# An antibody Fv against a glutaredoxin domain-containing protein

Target, a glutaredoxin domain-containing protein: MVNTKKVIVYSTPTCVYCHAAKEFFKENNVAFDDIDVSGDPQKAQEMVEKSGQMGVPVIDIDNTIVVGFNKPKLKELLGI

Starting Fv, with heavy (HC) and light (LC) chains each numbered sequentially: VH: EVQLVESGGGLVQPGGSLRLSCAASGFTSTAHFDNWVRQAPGKGLEWVGQIVKVKKSYTTHYAESVKGRFTISRDDSKNSLYLQMNSLKTEDTAVYYCARQVYESGHWMLYWGQGTTVTVSS VL: DIVMTQTPLSLSVTPGQPASISCKSSQSLDEDGRLSYFNWVLQKPGQSPQRLIYEVSNRDSGVPDRFSGSGSGTDFTLKISRVEAEDVGVYYCMQSSGGFTFGQGTKLEIK

Co-folded model of the target and the binder:
């Protein structure tokens, strides 16, 4: 799909707000890549290099970084 | 084995300048948060500032008590962290620690150096 | 800015007895949709600080299981089930997101 925004979620299995963010995307039919940073230092490094954040969730929407589950900002970026 | 070693502490007069170094060794990650923490004699721990590389530039953050006087820098090619202290005051007298946060084994590890002593006295 | 307030500031404990230290943050540490960056740090006499507990309740490597952390939101607790002589020192709560914020410290002594 040419104009579909690319959504990446950096998460861990135990992160409550990561699960909330992923449910929000599913409810709104937003496709996303889920990157589990637990046990993988390279994925955690990738997250820090993009965001300057050590914690999850970090959400990347077409190279715009959203720290945490910021629902108003996510709706704005996704046009929903 | 990872190690952080501070150096550059000493005696300096009020209004003077001093540069602290922290040499890092044994770390394999380039994505880390480096901090300076100080402890005045008989007092608690006080965070001074942090530096992290975001994309291709460094982001710094400072405690209000040192803003405009202290500058944190990092040279990843030398595995070194620096604290430039200007306009020193007697209340800056403390042991200064470097502390590094790095992601290992499924969580953020926190490593400390041994500390270096700064005395600001007339 | 977050302020971390510890109680008590001093604790004198008979060996073998439990100890409990409280820390209250001025703002919730879990409201921004991120994992809690709440930690407990011990500084033994003459030594550098060392972290004991990360993410509220997880013990760092080598920390005895007599140490436990709990809490959420603004209220956090460190418990030592049986204090030993090696546990003397100053205990700090610490928030570690975007830098460090320390409590005032709690000095633990053996009586």
């Amino acid at each position: 799909m040419v104009n579909t925004k690319k959504v990446i979620v950096y998460s861990t299995p135990t992160c409550v707000y990561c699960h909330a963010a992923k449910e929000f995307f599913k409810e709104n039919n937003v496709a996303f890549d889920d990157i589990d940073v637990s046990g993988d230092p390279q994925k955690a490094q990738e997250m820090v290099e993009k965001s300057g954040q050590m914690g999850v969730p970090v959400i990347d929407i077409d190279n715009t970084i959203v720290v945490g589950f910021n629902k108003p900002k996510l709706k704005e970026l996704l046009g929903i | 084995e990872v190690q952080l070693v501070e150096s550059g502490g000493g005696l300096v007069q009020p209004g003077g300048s001093l540069r602290l170094s922290c040499a890092a060794s044994g770390f394999t990650s380039t994505a880390h948060f480096d901090n300076w923490v100080r402890q005045a004699p008989g007092k608690g721990l006080e965070w001074v500032g942090q530096i992290v590389k975001v994309k291709k530039s460094y982001t710094t953050h400072y405690a209000e008590s040192v803003k405009g006087r202290f500058t944190i820098s990092r040279d990843d090619s030398k595995n070194s962290l620096y604290l430039q202290m200007n306009s020193l005051k007697t209340e800056d007298t403390a042991v200064y620690y470097c502390a590094r946060q790095v992601y290992e084994s499924g969580h953020w590890m926190l490593y400390w150096g041994q500390g270096t002593t700064v005395t600001v006295s007339s | 800015d977050i302020v971390m307030t510890q109680t008590p500031l001093s604790l004198s404990v008979t060996p073998g007895q439990p100890a409990s230290i409280s820390c209250k943050s001025s703002q919730s540490l879990d409201e921004d949709g991120r994992l809690s960056y709440f930690n407990w740090v011990l500084q033994k006499p003459g030594q550098s600080p060392q972290r004991l507990i990360y993410e509220v309740s997880n013990r760092d490597s080598g920390v005895p299981d007599r140490f436990s952390g709990s809490g959420s939101g603004t209220d956090f607790t460190l418990k030592i089930s049986r204090v030993e002589a090696e546990d003397v020192g100053v205990y700090y709560c610490m928030q570690s997101s975007g830098g460090f914020t320390f409590g005032q410290g709690t000095k633990l002594e053996i009586k």

All structures and effects described here were computed rather than measured, with each effect resting on a prediction model's score for the interface.

## The first loops of the heavy and light chains

The first step, HC F33H, made predicted affinity fall sharply. In the starting design, which served as the parent, HC Phe33 of CDR-H1 lay against target Val48, Gly52, Gln53 and Met54. The histidine variant could not be placed reliably, so its contacts are unknown, but a smaller, more polar ring plausibly suited this patch less well.

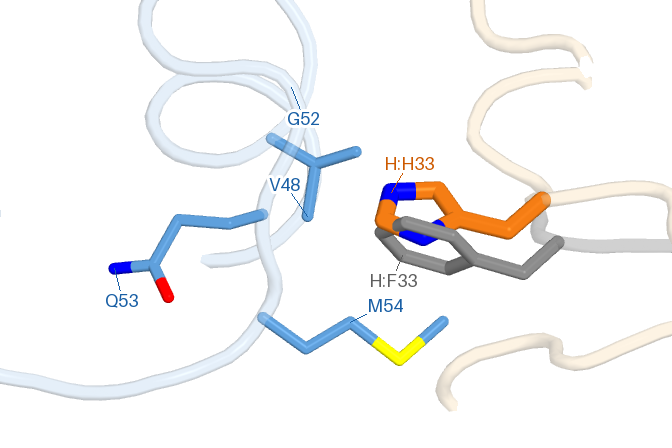
HC F33H beside target Val48, Gly52, Gln53 and Met54, with the old side chain gray, the new one orange and the target's residues blue. Here and below, any dashes link polar atoms that lie close in one sampled model; only those that persist from model to model count as bonds in the text.

LC D32S, in CDR-L1, left the score about level. LC Asp32 had only grazed target Gly68, and serine found no lasting contact. The hydrogen bond from LC Arg34 to target Gln53 also disappeared, which suggested that it contributed little.

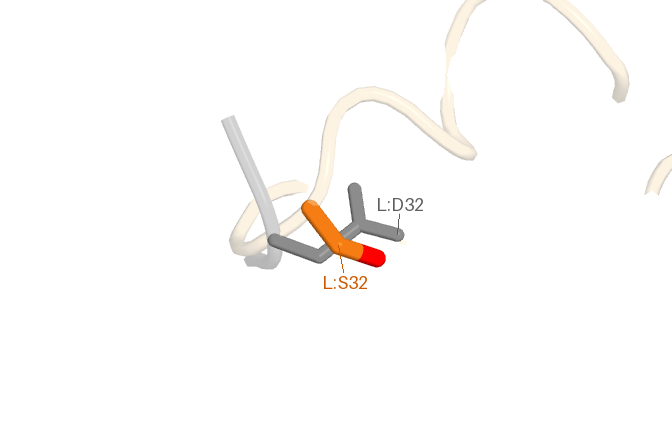
LC D32S, with no target residue near enough to be drawn.

With HC T30H, predicted affinity was essentially unchanged. The threonine had brushed target Gln45 and Glu49, whereas histidine rested on target Pro41. This exchange of helical contacts brought no evident advantage, and the parent was kept.

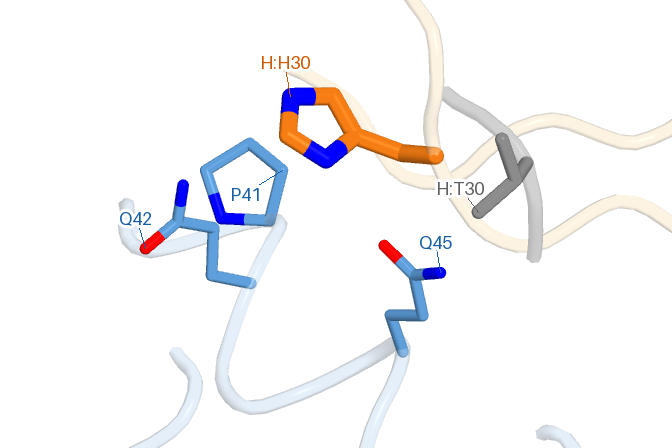
HC T30H near target Pro41, Gln42 and Gln45, with the old binder laid onto the new pose.

The pair LC R34G and LC Y37L was inferior by the score. LC Arg34 had bonded to target Gln53 and lain against Val56 and Val67, and glycine replaced none of this. LC Tyr37 had covered target Met54 and Gly55, while leucine reached only Met54. Lost packing was a likely cause, although the step did not separate the two changes.

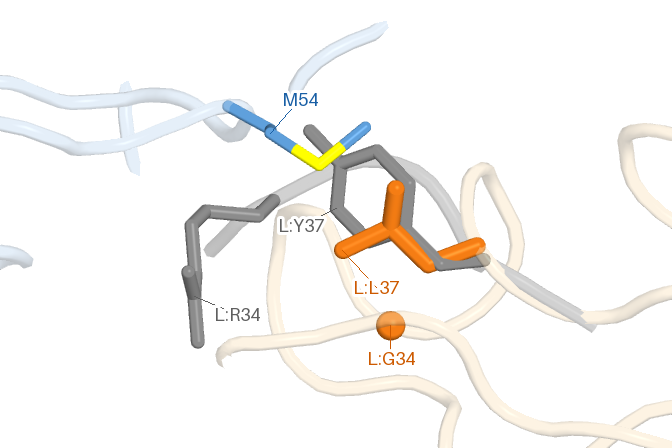
LC R34G and LC Y37L with target Met54, the old binder superposed on the new pose.

Combining LC G33V with LC Y37Q made little difference to predicted affinity. LC Gly33 had only skimmed the surface, whereas valine settled against target Gly55, Val56 and Val67. LC Gln37 kept only the contact with target Met54, and LC Arg34 lost its hydrogen bond. Gains and losses may have cancelled.

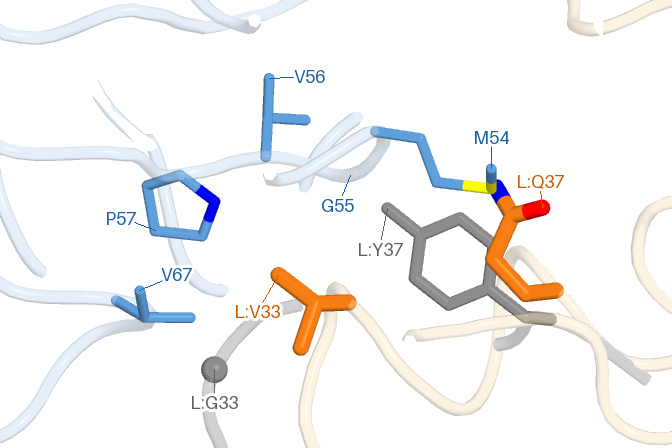
LC G33V and LC Y37Q near target Met54, Gly55, Val56, Pro57 and Val67, the old binder overlaid on the new pose.

Predicted affinity fell when HC A31F was paired with LC G33D. HC Phe31 met target Gln45 and Val48, as alanine had, while LC Asp33 brought a charge against target Gly55 and Val56. HC Lys55 lost its backbone hydrogen bond with target Glu49, and LC Arg34 its bond to target Gln53. New contacts from HC Val54 to target Glu49 and from LC Tyr37 to the target Met54 backbone apparently did not compensate. Neither change could be blamed alone.

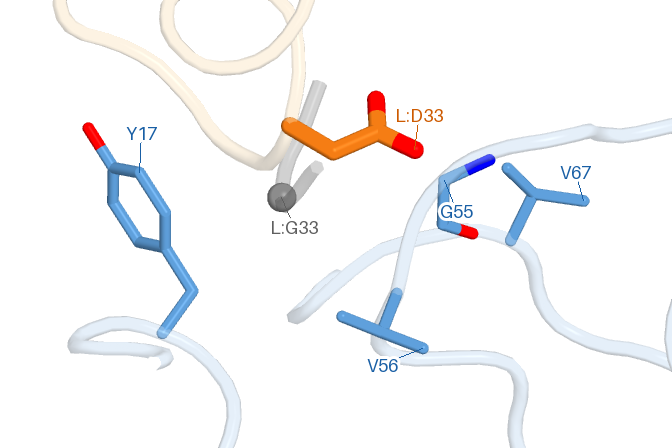
LC G33D beside target Tyr17, Gly55, Val56 and Val67.

HC F33D together with LC D32V was also inferior by the score. Of the patch that HC Phe33 had covered, aspartate retained only target Met54. LC Val32 stayed peripheral, grazing target Asn70 instead of Gly68, and the binder shifted, taking HC Ala31 off target Val48. Read alongside the histidine result, this suggested a preference for a nonpolar ring at HC 33.

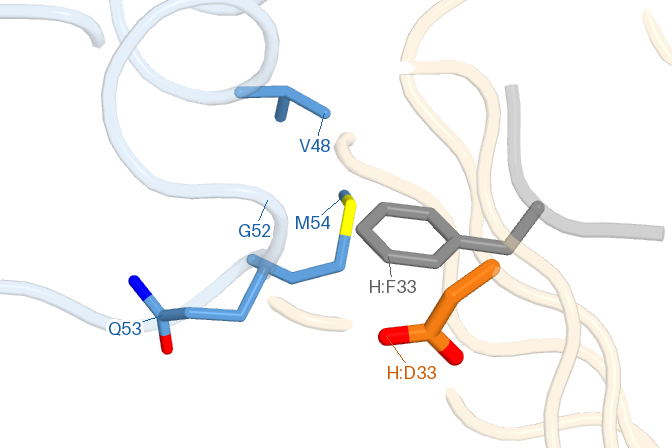
HC F33D facing target Val48, Gly52, Gln53 and Met54.

## CDR-L1 and the target surface around Val67

LC R34V, still made on the starting design, raised predicted affinity and became the new parent. Valine gave up the arginine's bond to target Gln53 and nestled against Gly55, Val67 and Gly68. LC Gly33 gained a backbone hydrogen bond with target Phe69, LC Tyr37 bonded to the target Met54 backbone, and HC Tyr103 reached target Ser38. A compact nonpolar side chain probably let the loop sit closer while supplying packing that glycine could not.

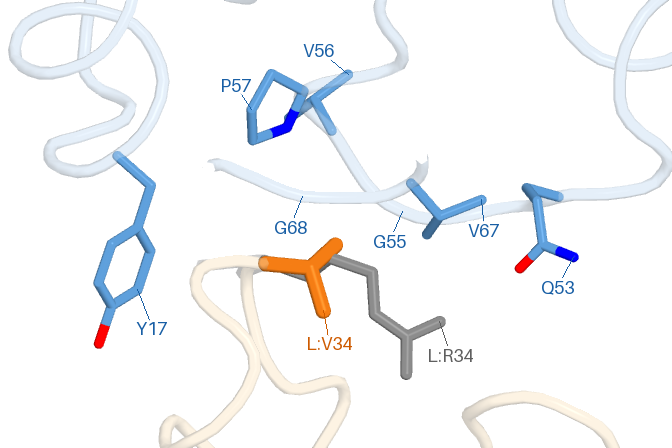
LC R34V among target Gln53, Gly55, Val56, Val67 and Gly68.

On this parent, LC D32N was neutral by the score. Aspartate had made glancing contact with target Val67, Gly68 and Phe69, and asparagine did so only with Gly68. As with serine, removing the charge seemed immaterial, and the change was not kept.

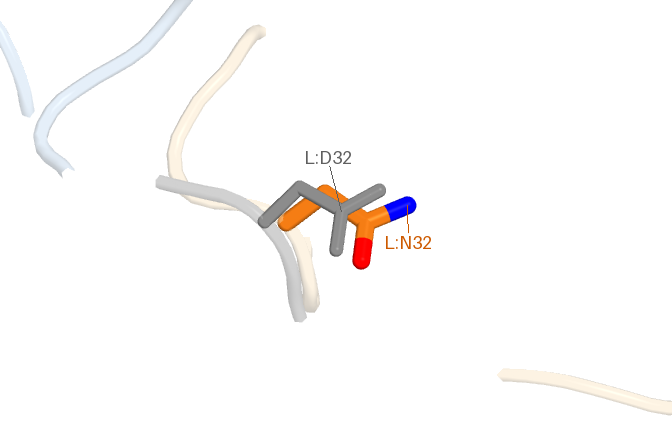
LC D32N, with no target residue within drawing distance.

HC A31M with LC G33S sent predicted affinity steeply down. Methionine kept the alanine's partners, target Gln45 and Val48. Serine preserved the glycine's backbone bond with target Phe69 and added packing and another hydrogen bond there. However, two backbone bonds vanished, from HC Lys55 to target Glu49 and from HC Gly106 to target Ser38. Extra bulk at either small residue may have unsettled the heavy chain's fit.

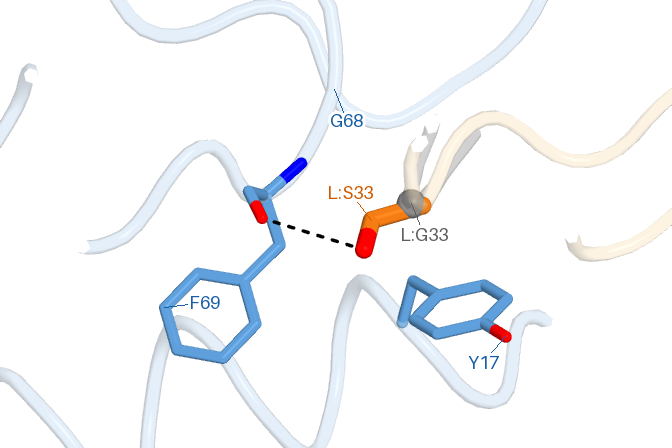
LC G33S next to target Tyr17, Gly68 and Phe69.

## The side chains around target Met54

HC W108F, in CDR-H3, proved inferior to the parent by the score. Both rings lay against target Val48 and Met54, but only tryptophan, with its indole NH, could donate a hydrogen bond to the Met54 backbone. Losing this bond, along with that between HC Gly106 and target Ser38, was the likely cost.

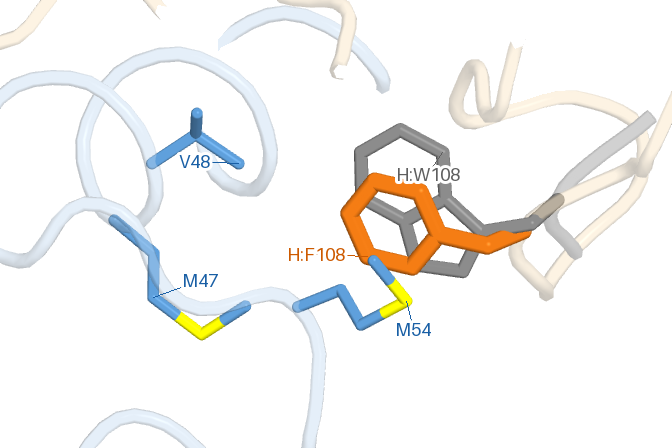
HC W108F beside target Met47, Val48 and Met54.

Predicted affinity also fell with LC S96W, in CDR-L3. Serine had scarcely reached target Met54, whereas tryptophan pressed against it. Meanwhile, LC Tyr37 lost its bond to that residue's backbone and HC Gly106 its bond with target Ser38. The large ring may have crowded an already occupied site.

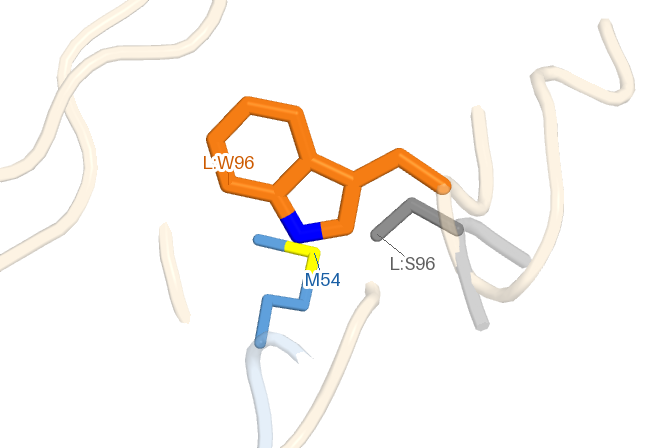
LC S96W with target Met54.

The next step, HC W108V, was far inferior by the score. Valine still touched target Met54 but lacked the tryptophan's hydrogen bond and its reach to target Val48. HC Tyr103 traded target Ser38 for Met47 and Met54, and both LC Gly33 and LC Tyr37 lost their bonds to the target backbone. The order of tryptophan, phenylalanine and valine suggested that ring area and the donor both mattered. The parent remained the LC R34V design.

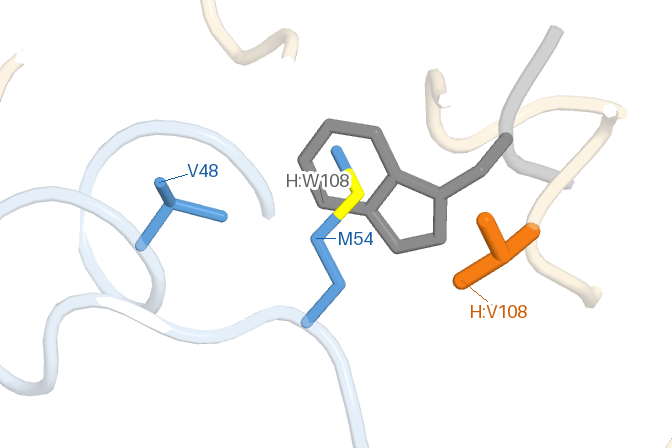
HC W108V near target Val48 and Met54.

## CDR-H2, CDR-H3 and a return to CDR-L1

When HC V54T and HC Y103W were made together, predicted affinity rose, and both passed into the new parent. HC Trp103 kept the tyrosine's hydrogen bond to the target Val37 backbone and its packing against Val37, Ser38 and Ala44, while extending to target Thr12. HC Thr54, in CDR-H2, only skirted target Val48, Glu49 and Gly52, much as valine had. In addition, the HC Ala31 backbone bonded to target Gln45, and HC Lys55 leaned onto target Glu49.

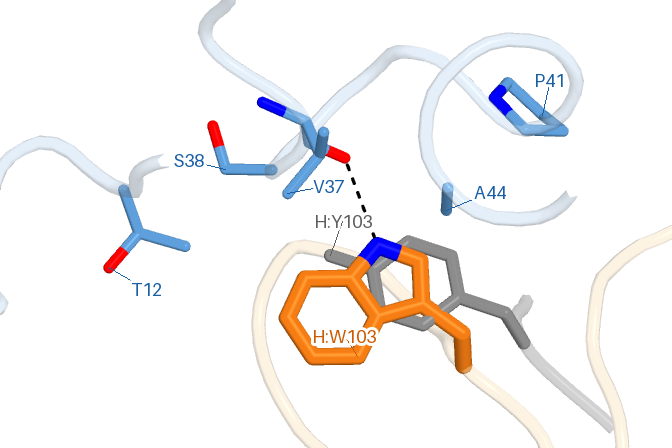
HC Y103W among target Thr12, Val37, Ser38, Pro41 and Ala44.

The reversal HC T54V caused a large fall in predicted affinity and was discarded. Valine sat against target Gly52, but the newly gained contacts of HC Ala31 and HC Lys55 disappeared. Threonine therefore mattered in the presence of HC Trp103, and the larger ring alone did not account for the preceding gain. The threonine's own faint contacts did not explain so large an effect, though its hydroxyl may have favored a better loop arrangement.

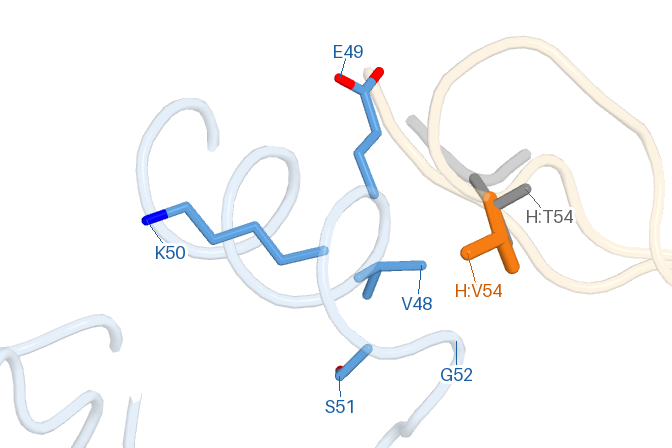
HC T54V alongside target Val48, Glu49, Lys50, Ser51 and Gly52.

LC Y37E scored about the same as the parent and was not adopted. Tyrosine had covered target Met54 and Gly55 and bonded to the Met54 backbone, whereas glutamate held no stable contact. HC Lys55 also stopped packing against target Glu49. The contacts did not explain why these losses were tolerated.

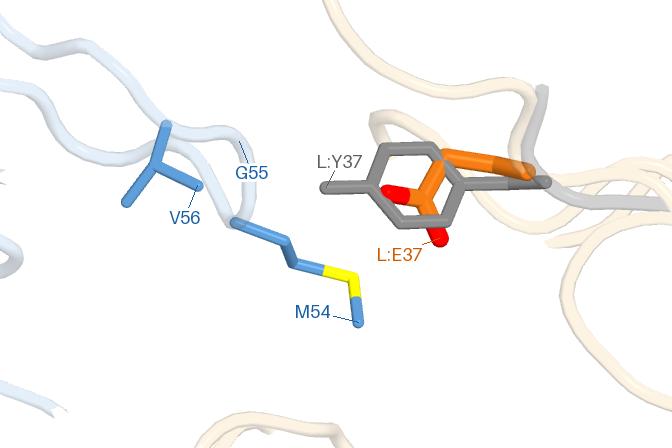
LC Y37E near target Met54, Gly55 and Val56.

## The assembled interface

The best design carried LC R34V, HC V54T and HC Y103W. It was far superior to the start by the score, and its interface was predicted with confidence.

Final sequence: VH: EVQLVESGGGLVQPGGSLRLSCAASGFTSTAHFDNWVRQAPGKGLEWVGQIVKTKKSYTTHYAESVKGRFTISRDDSKNSLYLQMNSLKTEDTAVYYCARQVWESGHWMLYWGQGTTVTVSS VL: DIVMTQTPLSLSVTPGQPASISCKSSQSLDEDGVLSYFNWVLQKPGQSPQRLIYEVSNRDSGVPDRFSGSGSGTDFTLKISRVEAEDVGVYYCMQSSGGFTFGQGTKLEIK

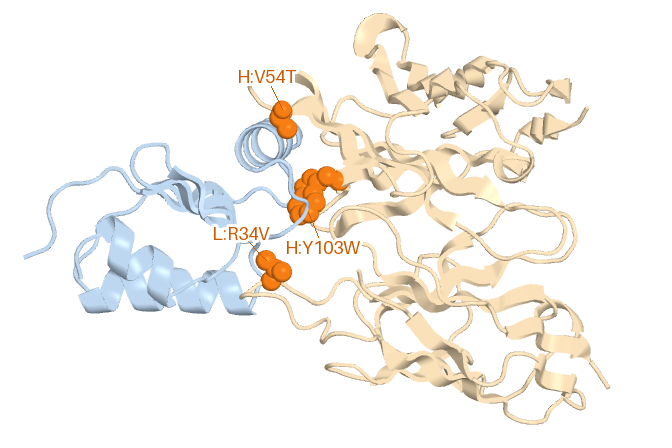
The whole final complex, with the target pale blue, the binder pale orange and the side chains that differ from the start as orange spheres.

The predictions favored aromatic cover over target Val48 and Met54, supplied by phenylalanine at HC 33 and a hydrogen-bonding tryptophan at HC 108. They also favored a compact valine at LC 34 beside target Val67, and threonine at HC 54 in combination with tryptophan at HC 103. Backbone hydrogen bonds from HC Lys55, HC Gly106 and LC Gly33 to target Glu49, Ser38 and Phe69, respectively, accompanied this fit.

The changes to avoid, by the same predictions, were smaller or more polar residues at HC 33, smaller ones at HC 108, a bulky ring at LC 96, valine at HC 54 alongside HC Trp103, and joint enlargement of HC Ala31 and LC Gly33. HC 30, LC 32 and LC 37 tolerated the single changes tried. Added local contact was not enough to raise predicted affinity when backbone bonds elsewhere were lost.